# Side-chain requirements of a minibinder against dihydrofolate reductase

The starting design is an 82-residue minibinder that rests its third and fourth helices, together with a loop residue, against helices and loops of dihydrofolate reductase. All structures described here are predicted, and every change in binding is a computed assessment of those structures rather than a measurement.

Target sequence: MTGPELFLVFARAQNGVIGQNGRLPWHIPADLAHFKRLTMGTPMIMGRATYDSLPGVLPGRRHIVLTRDEDWSGEDAEIAHDFDSAIHLANAARIAVIGGADVFAQAMPLARRIEMTEVHRDFEGDVTMPAPPADEWEETGRTDCPEDGNRPAYSFVTLRRRA

Starting design: GEEEFFRAFKRGDFRAMYRFLRRKGVSRAEARLIARNFRRFYRKMVAAGEMERSEAYVLQEFENFLDLLEILFGVDFERIFR

This is the structural model for those sequences.
């Protein structure tokens, strides 16, 4: 395999929702910790909306923001104006792609791994993603976590691109 | 502790939230980060009509956001609210 390993990181509800009003419609602390573990020490490619949704510059991770706006800047953000430039700017063996939906769509043809949290409940949301096609993506890992009080059941799922 | 911080959040008084954190020994940089994030969160809740929901709902969302800052930034709210 040539080039860096791009991997997508996202949580997706049973009905495909990945966001509502710039936030997740659920609260799963274990998934926040999971995201941190997956991305720590790895450059993160994201869109402007995703950057703006973060609670600030996340420690220990480079923030590469994909935008067409030549005048945009953000605190400790590295700016790229197309996806290929973002990959070159990242200059790393492994590169996380953390959203939003448009950036995921651009990354999908090039990505070799998906770290998806399946949230086992329907949620209302204004941003959705289709399930990764089963004929292109093989599940290679799964950790199932049962419902706990007010928190929905969820699973950490690793998908790898089929050969 | 937490009640005072929550009441400041509810009224949108982010300067009071900042001052609270400083009194608890949080550095200037970290206190500014936390207060700014609560301001952004508050604004999103207002835009979504969520600040008009029950006090129990607003408190739960506030506590969920404390968890988020704790996990992602390592903020020790247990110590701060002690």
């Amino acid at each position: 395999m040539t080039g860096p390993e791009l991997f997508l990181v996202f949580a997706r509800a049973q009905n495909g929702v990945i966001g509502q009003n710039g936030r997740l419609p659920w609260h799963i602390p274990a998934d926040l910790a999971h995201f941190k573990r997956l991305t720590m020490g790895t450059p993160m490619i994201m869109g402007r909306a995703t950057y703006d949704s973060l609670p600030g510059v996340l420690p220990g991770r480079r923030h590469i923001v994909l935008t067409r706006d030549e005048d945009w800047s953000g605190e400790d953000a590295e700016i790229a104006h197309d996806f290929d430039s973002a990959i070159h700017l990242a200059n790393a063996a492994r590169i996380a792609v953390i959203g939003g939906a448009d950036v995921f769509a651009q990354a999908m043809p090039l990505a070799r791994r998906i770290e998806m949290t399946e949230v086992h409940r329907d949620f209302e949301g204004d941003v959705t993603m289709p399930a990764p096609p089963a004929d292109e993506w093989e599940e290679t890992g799964r950790t199932d976590c049962p419902e706990d009080g007010n928190r929905p059941a969820y699973s950490f799922v690793t998908l790898r691109r089929r050969a | 502790g937490e009640e005072e911080f929550f009441r400041a959040f509810k009224r949108g008084d982010f300067r009071a939230m900042y001052r609270f954190l400083r009194r608890k020994g949080v550095s200037r940089a970290e206190a500014r980060l936390i207060a700014r994030n609560f301001r952004r969160f508050y604004r999103k809740m207002v835009a979504a009509g969520e600040m008009e929901r029950s006090e129990a709902y607003v408190l739960q969302e506030f506590e969920n956001f404390l968890d988020l800052l704790e996990i992602l930034f390592g903020v020790d709210f247990e110590r701060i609210f002690r």

Helix 4 of the binder supplies the hydrophobic face. Its Leu68, Ile71, Leu72 and Phe73 cover a target surface formed by Pro29, Leu32, Ala33 and the loop from Pro55 to Pro59, while its Asn64 and Asp67 meet target His27. From helix 3, Asn37 and Arg40 hydrogen-bond to the target backbone, and Arg36 pairs with target Glu75. Target Arg23 forms salt bridges with binder Glu50 and Glu61 and lies against binder Lys44. Each variant is made from, and compared with, the best design so far, called the working design.

## 1. Arg43→Glu

Arg43→Glu leaves predicted affinity essentially unchanged and is not retained. Neither side chain at this helix 3 position makes a lasting contact with the target, which probably explains why a reversal of charge is tolerated.

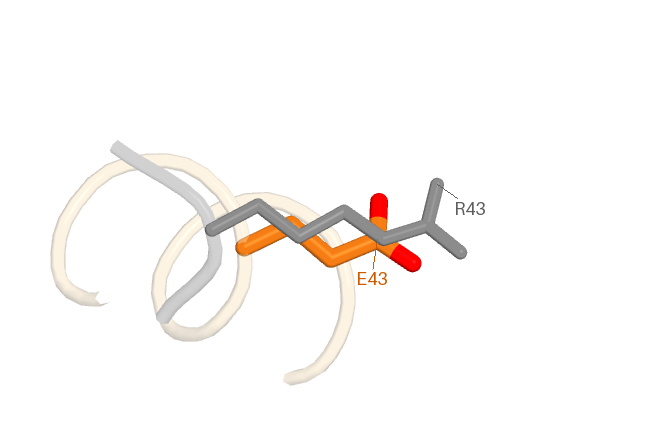
Arg43→Glu, with the old side chain in gray and the new in orange; target residues, blue in the close-ups, are too distant to appear here. Throughout, dashed lines are the polar contacts of just the one model drawn; a bond that most other predictions lack is treated as absent in the text.

## 2. Glu61→Asp

The Glu61→Asp variant is predicted to bind more weakly. Both acids form a salt bridge from helix 4 to target Arg23, so the contacts alone do not explain the loss. Aspartate is shorter by a methylene group and may reach the arginine with poorer geometry.

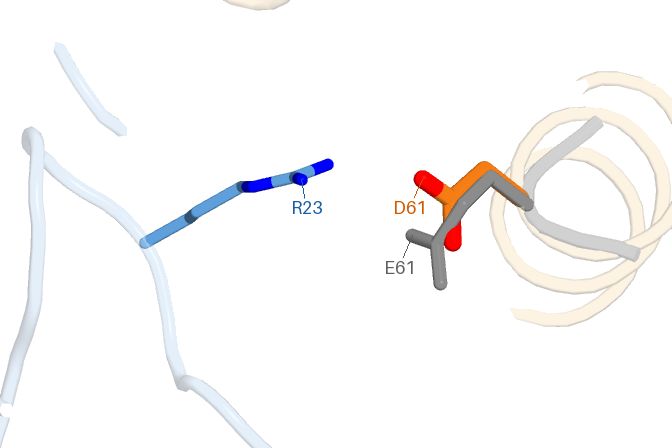
Glu61→Asp beside target Arg23.

## 3. Arg40→His

With Arg40→His, the expected affinity is about the same, and arginine stays. In helix 3, Arg40 hydrogen-bonds to the backbone of target Asp52 and Leu54. Histidine keeps only the bond to Asp52, and binder Leu72 loses contact with target Pro55. A partial hold on this stretch of backbone appears to suffice.

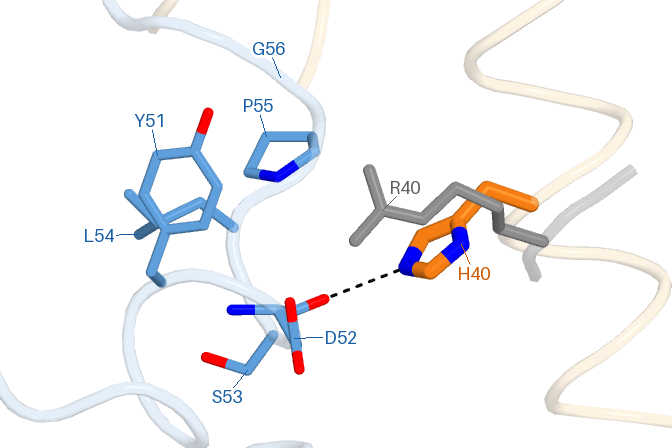
Arg40→His with the target segment from Tyr51 to Gly56.

## 4. Arg40→Lys

Arg40→Lys has no appreciable effect on predicted binding, so the working design is unaltered. Lysine reproduces the hydrogen bonds to the backbone of target Asp52 and Leu54. Like arginine, it carries a donor group on a long, flexible chain, well suited to reaching backbone carbonyls.

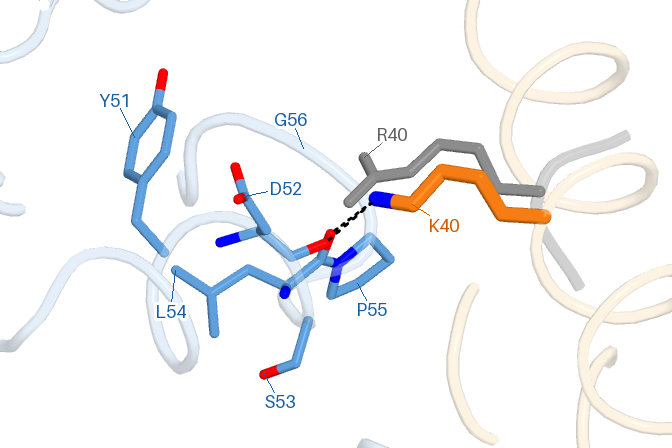
Arg40→Lys alongside target residues Tyr51 to Gly56.

## 5. Arg40→Ile

Arg40→Ile is expected to reduce affinity. The bonds to target Asp52 and Leu54 disappear, and isoleucine finds no stable contact in their place. Arginine, histidine and lysine can all donate a side-chain hydrogen bond whereas isoleucine cannot, suggesting that this ability matters more here than exact shape.

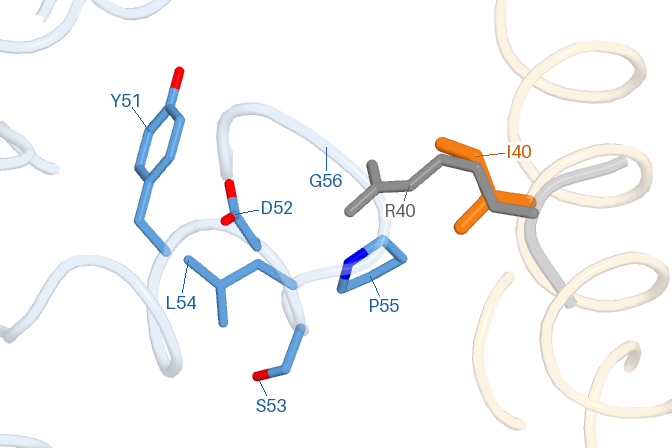
Arg40→Ile and the target stretch from Tyr51 to Gly56.

## 6. Leu72→Pro

With Leu72→Pro, the design is predicted to bind far more weakly. Leucine lies against target Pro55 and Leu58, but the proline variant cannot be placed reliably on the target, so its contacts are unknown. Proline lacks the amide hydrogen needed for helical hydrogen bonding, and it may distort helix 4 and displace the neighbouring hydrophobic residues.

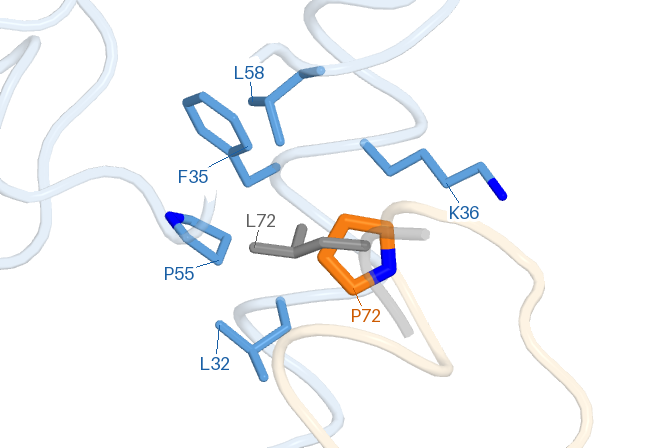
Leu72→Pro with target Leu32, Phe35, Lys36, Pro55 and Leu58.

## 7. Asn64→Glu

Weaker binding is predicted for Asn64→Glu. Glutamate rests against target His27 as asparagine does, and hydrogen bonds appear elsewhere, from binder Asn37 to the backbone of target Gly56 and from binder Lys44 to that of Asp52 and Ser53. These gains do not account for the result. The longer, charged side chain may simply fit less well beside the histidine.

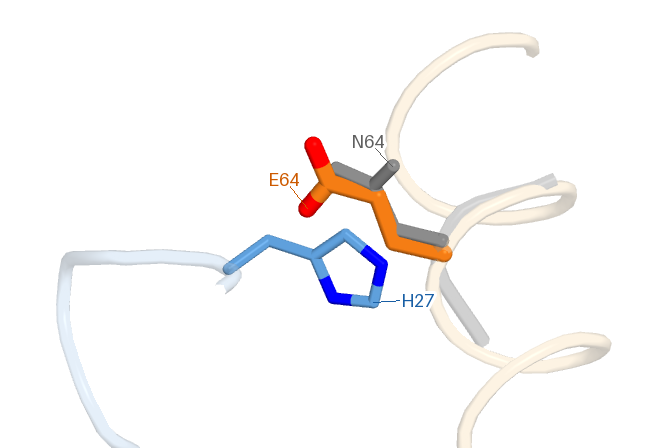
Asn64→Glu next to target His27.

## 8. Phe41→Met

Phe41→Met is predicted to be neutral for affinity and is not carried forward. Both residues only graze target Arg23 from helix 3, so the aromatic ring seems to offer the interface little that a flexible hydrophobic chain cannot.

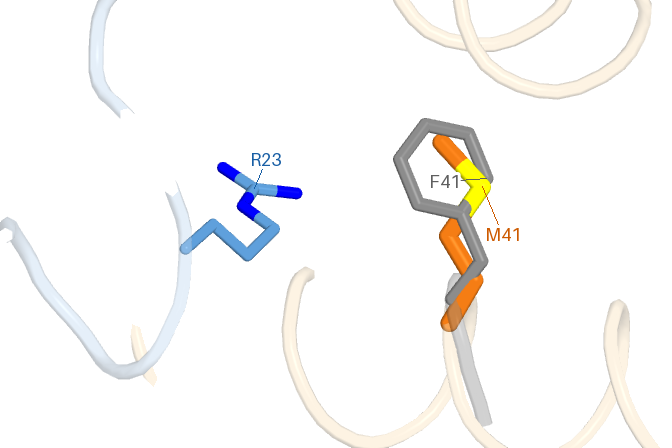
Phe41→Met near target Arg23.

## 9. Asp67→Met

The mutation Asp67→Met is expected to lower affinity. Aspartate both lies against target His27 and hydrogen-bonds to it, whereas methionine leaves the histidine and contacts target Pro29. The new nonpolar contact apparently fails to repay the loss of a polar partner for the imidazole ring.

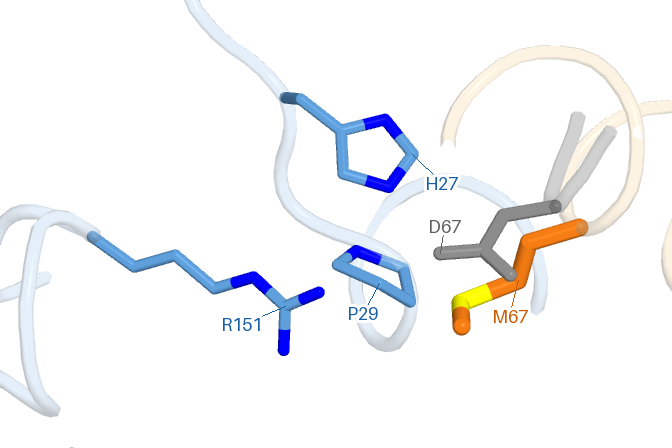
Asp67→Met with target His27, Pro29 and Arg151.

## 10. Asn64→Ser

The Asn64→Ser variant is predicted to bind more weakly than the working design. Contact with target His27 persists, and binder Phe65 now meets target Pro55, so no lost contact explains the outcome. Serine is polar but smaller than asparagine and may cover the histidine less fully.

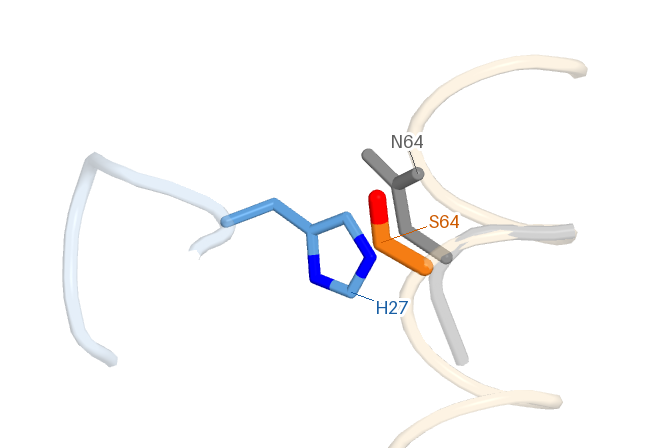
Asn64→Ser beside target His27.

## 11. Asn64→Thr

Asn64→Thr is expected to reduce affinity sharply. As with serine, target His27 remains in contact and binder Phe65 reaches target Pro55, which leaves the size of the loss unexplained. Threonine branches at its β-carbon, a shape that helices accommodate poorly, and this could compound an inferior fit to the histidine.

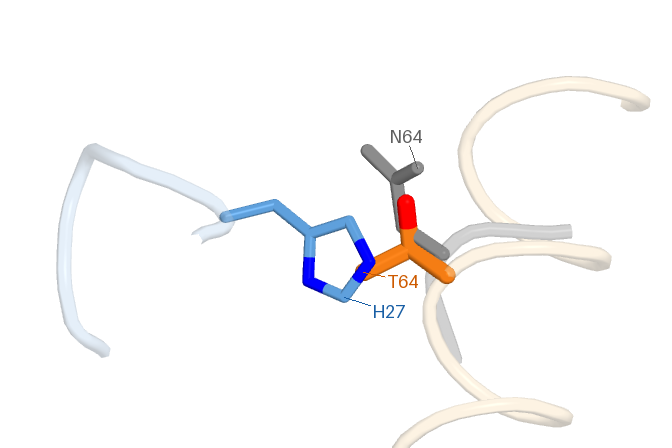
Asn64→Thr with target His27.

## 12. Leu33→Trp

The Leu33→Trp variant is predicted to bind more tightly and becomes the working design. Leucine in helix 3 scarcely reaches target Pro55, whereas tryptophan settles against it, a common pairing of aromatic and proline rings.

Contacts on helix 4 also shift. Binder Leu69 gains target Pro55, Leu72 exchanges target Pro55 for Leu32, and Phe73 releases target Val57. The benefit could therefore arise from the ring contact or from the wider adjustment.

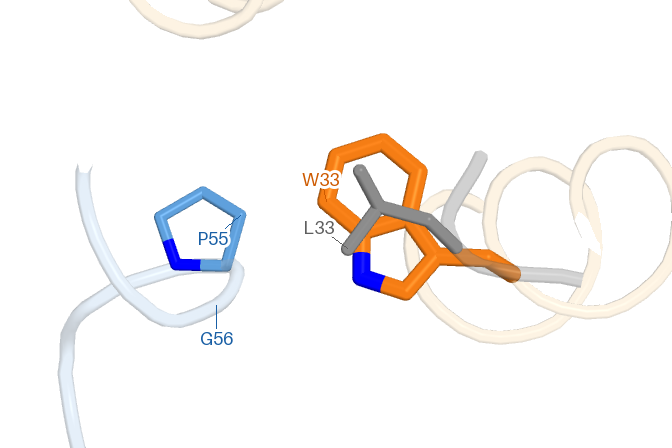
Leu33→Trp with target Pro55 and Gly56.

## 13. Asn64→Arg

Introduced alongside Trp33, Asn64→Arg is expected to reduce affinity. Arginine still touches target His27, while binder Phe65 gains target Pro55 and Phe73 recovers target Val57. Again the contacts offer no clear cause. With acidic, basic and small hydroxyl-bearing replacements all disfavored, the position seems to prefer the size and neutral amide of asparagine.

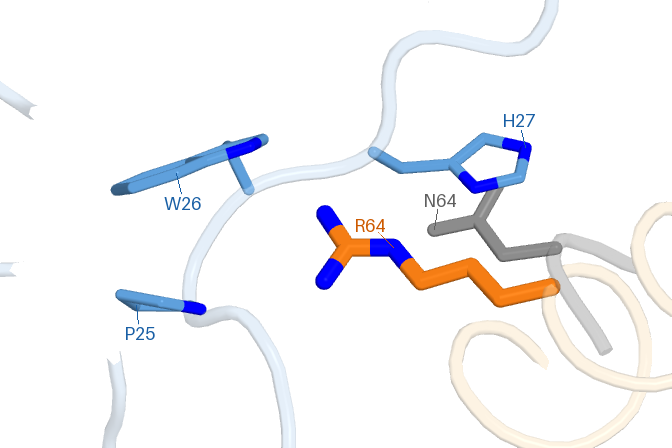
Asn64→Arg with target Pro25, Trp26 and His27.

## 14. Phe73→Ala

Phe73→Ala gives a design predicted to bind more weakly. Phenylalanine spans target Pro55, Gly56, Leu58 and Pro59, while alanine merely brushes Pro59. Binder Trp33 extends to target Gly56, and Leu72 trades target Leu58 for Phe35 and Pro55, but these adjustments apparently cannot replace a broad ring across the loop.

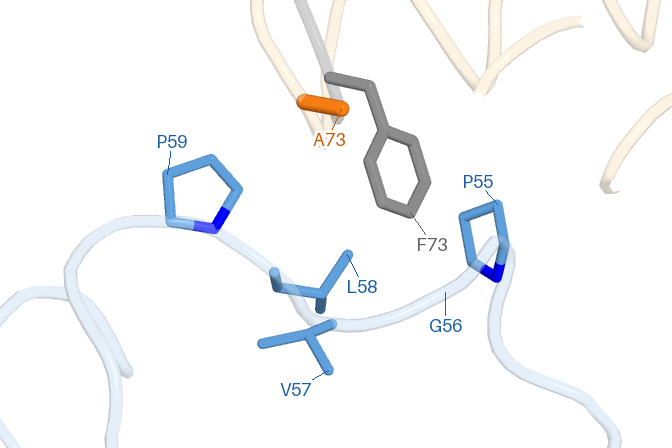
Phe73→Ala and the target loop from Pro55 to Pro59.

## 15. Glu50→Leu

A reduction in affinity is expected from Glu50→Leu. This binder loop residue loses its salt bridge with target Arg23, and leucine makes only glancing contact there. The likely cost is the missing charge pair, for which binder Glu61 does not seem to compensate.

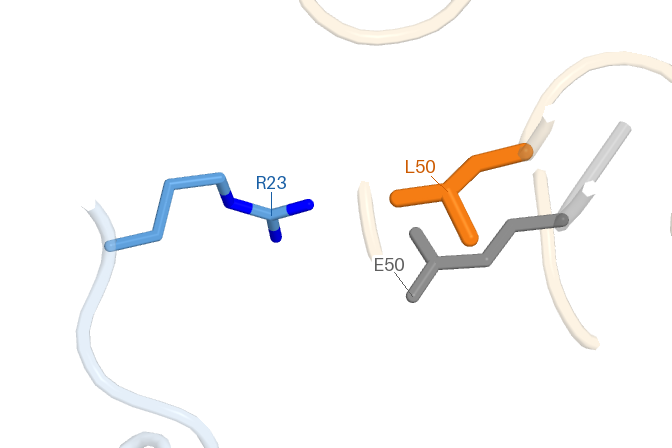
Glu50→Leu near target Arg23.

## 16. Trp33→Gln

Trp33→Gln is expected to enhance affinity and is carried into the working design. Tryptophan's contact with target Pro55 is lost, and glutamine has no persistent target partner. Binder Asn37 and Leu69 also give up their packing against Pro55, and Leu72 leaves target Leu32.

In exchange, binder Arg40 adds a hydrogen bond to the backbone of target Tyr51 and lies against Asp52 and Pro55. The gain thus appears indirect. Since both tryptophan and glutamine improve on leucine, position 33 may act through how helix 3 seats on the target, although the contacts do not establish this.

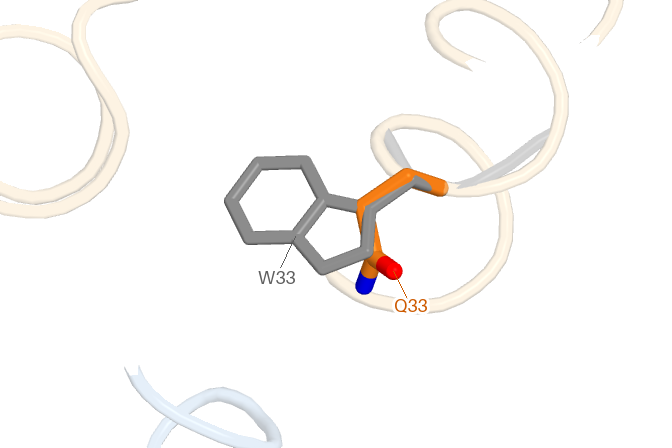
Trp33→Gln, with the old binder superimposed on the new pose and no target residue near enough to be drawn.

## The final design and what the target favors

The best design overall is the Gln33 variant. It differs from the start only by Leu33→Gln, reached by way of tryptophan, and is predicted to bind far more tightly than the starting design, with a confidently modelled interface.

Final design: GEEEFFRAFKRGDFRAMYRFLRRKGVSRAEARQIARNFRRFYRKMVAAGEMERSEAYVLQEFENFLDLLEILFGVDFERIFR

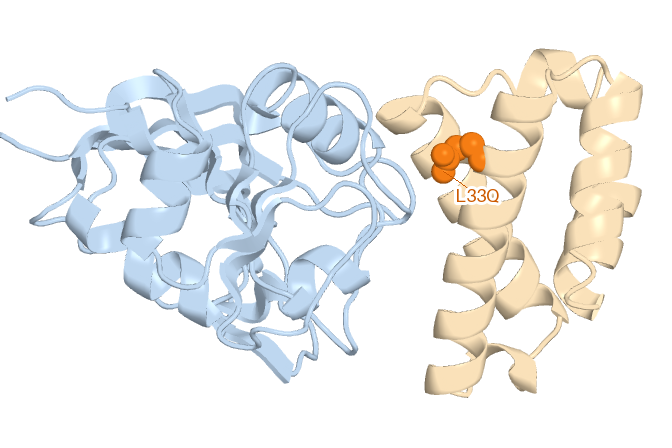
The final complex, with the target in pale blue, the binder in pale orange and the side chain introduced by Leu33→Gln as orange spheres.

The predictions favor an intact helix 4 whose hydrophobic side chains cover target Leu32 and the Pro55 to Pro59 loop. Binder Phe65, Leu68, Ile71, Leu72 and Phe73 form this face, although only the last two are tested by mutation. Proline at 72 and truncation to alanine at 73 are best avoided.

Around this face, the predictions favor specific polar partners. Target His27 is best served by binder Asn64 and Asp67, with threonine at 64 especially costly. Target Arg23 calls for glutamates at binder positions 50 and 61, in preference to leucine at the former or the shorter aspartate at the latter. The target backbone from Tyr51 to Pro55 takes hydrogen bonds from binder Asn37, Arg40 and Lys44, and position 40 accepts arginine, lysine or histidine but fares worse with isoleucine.

Binder positions 41 and 43 tolerate the mutations tried. At position 33 the predictions favor glutamine over both leucine and tryptophan, even though it makes no lasting contact with the target itself.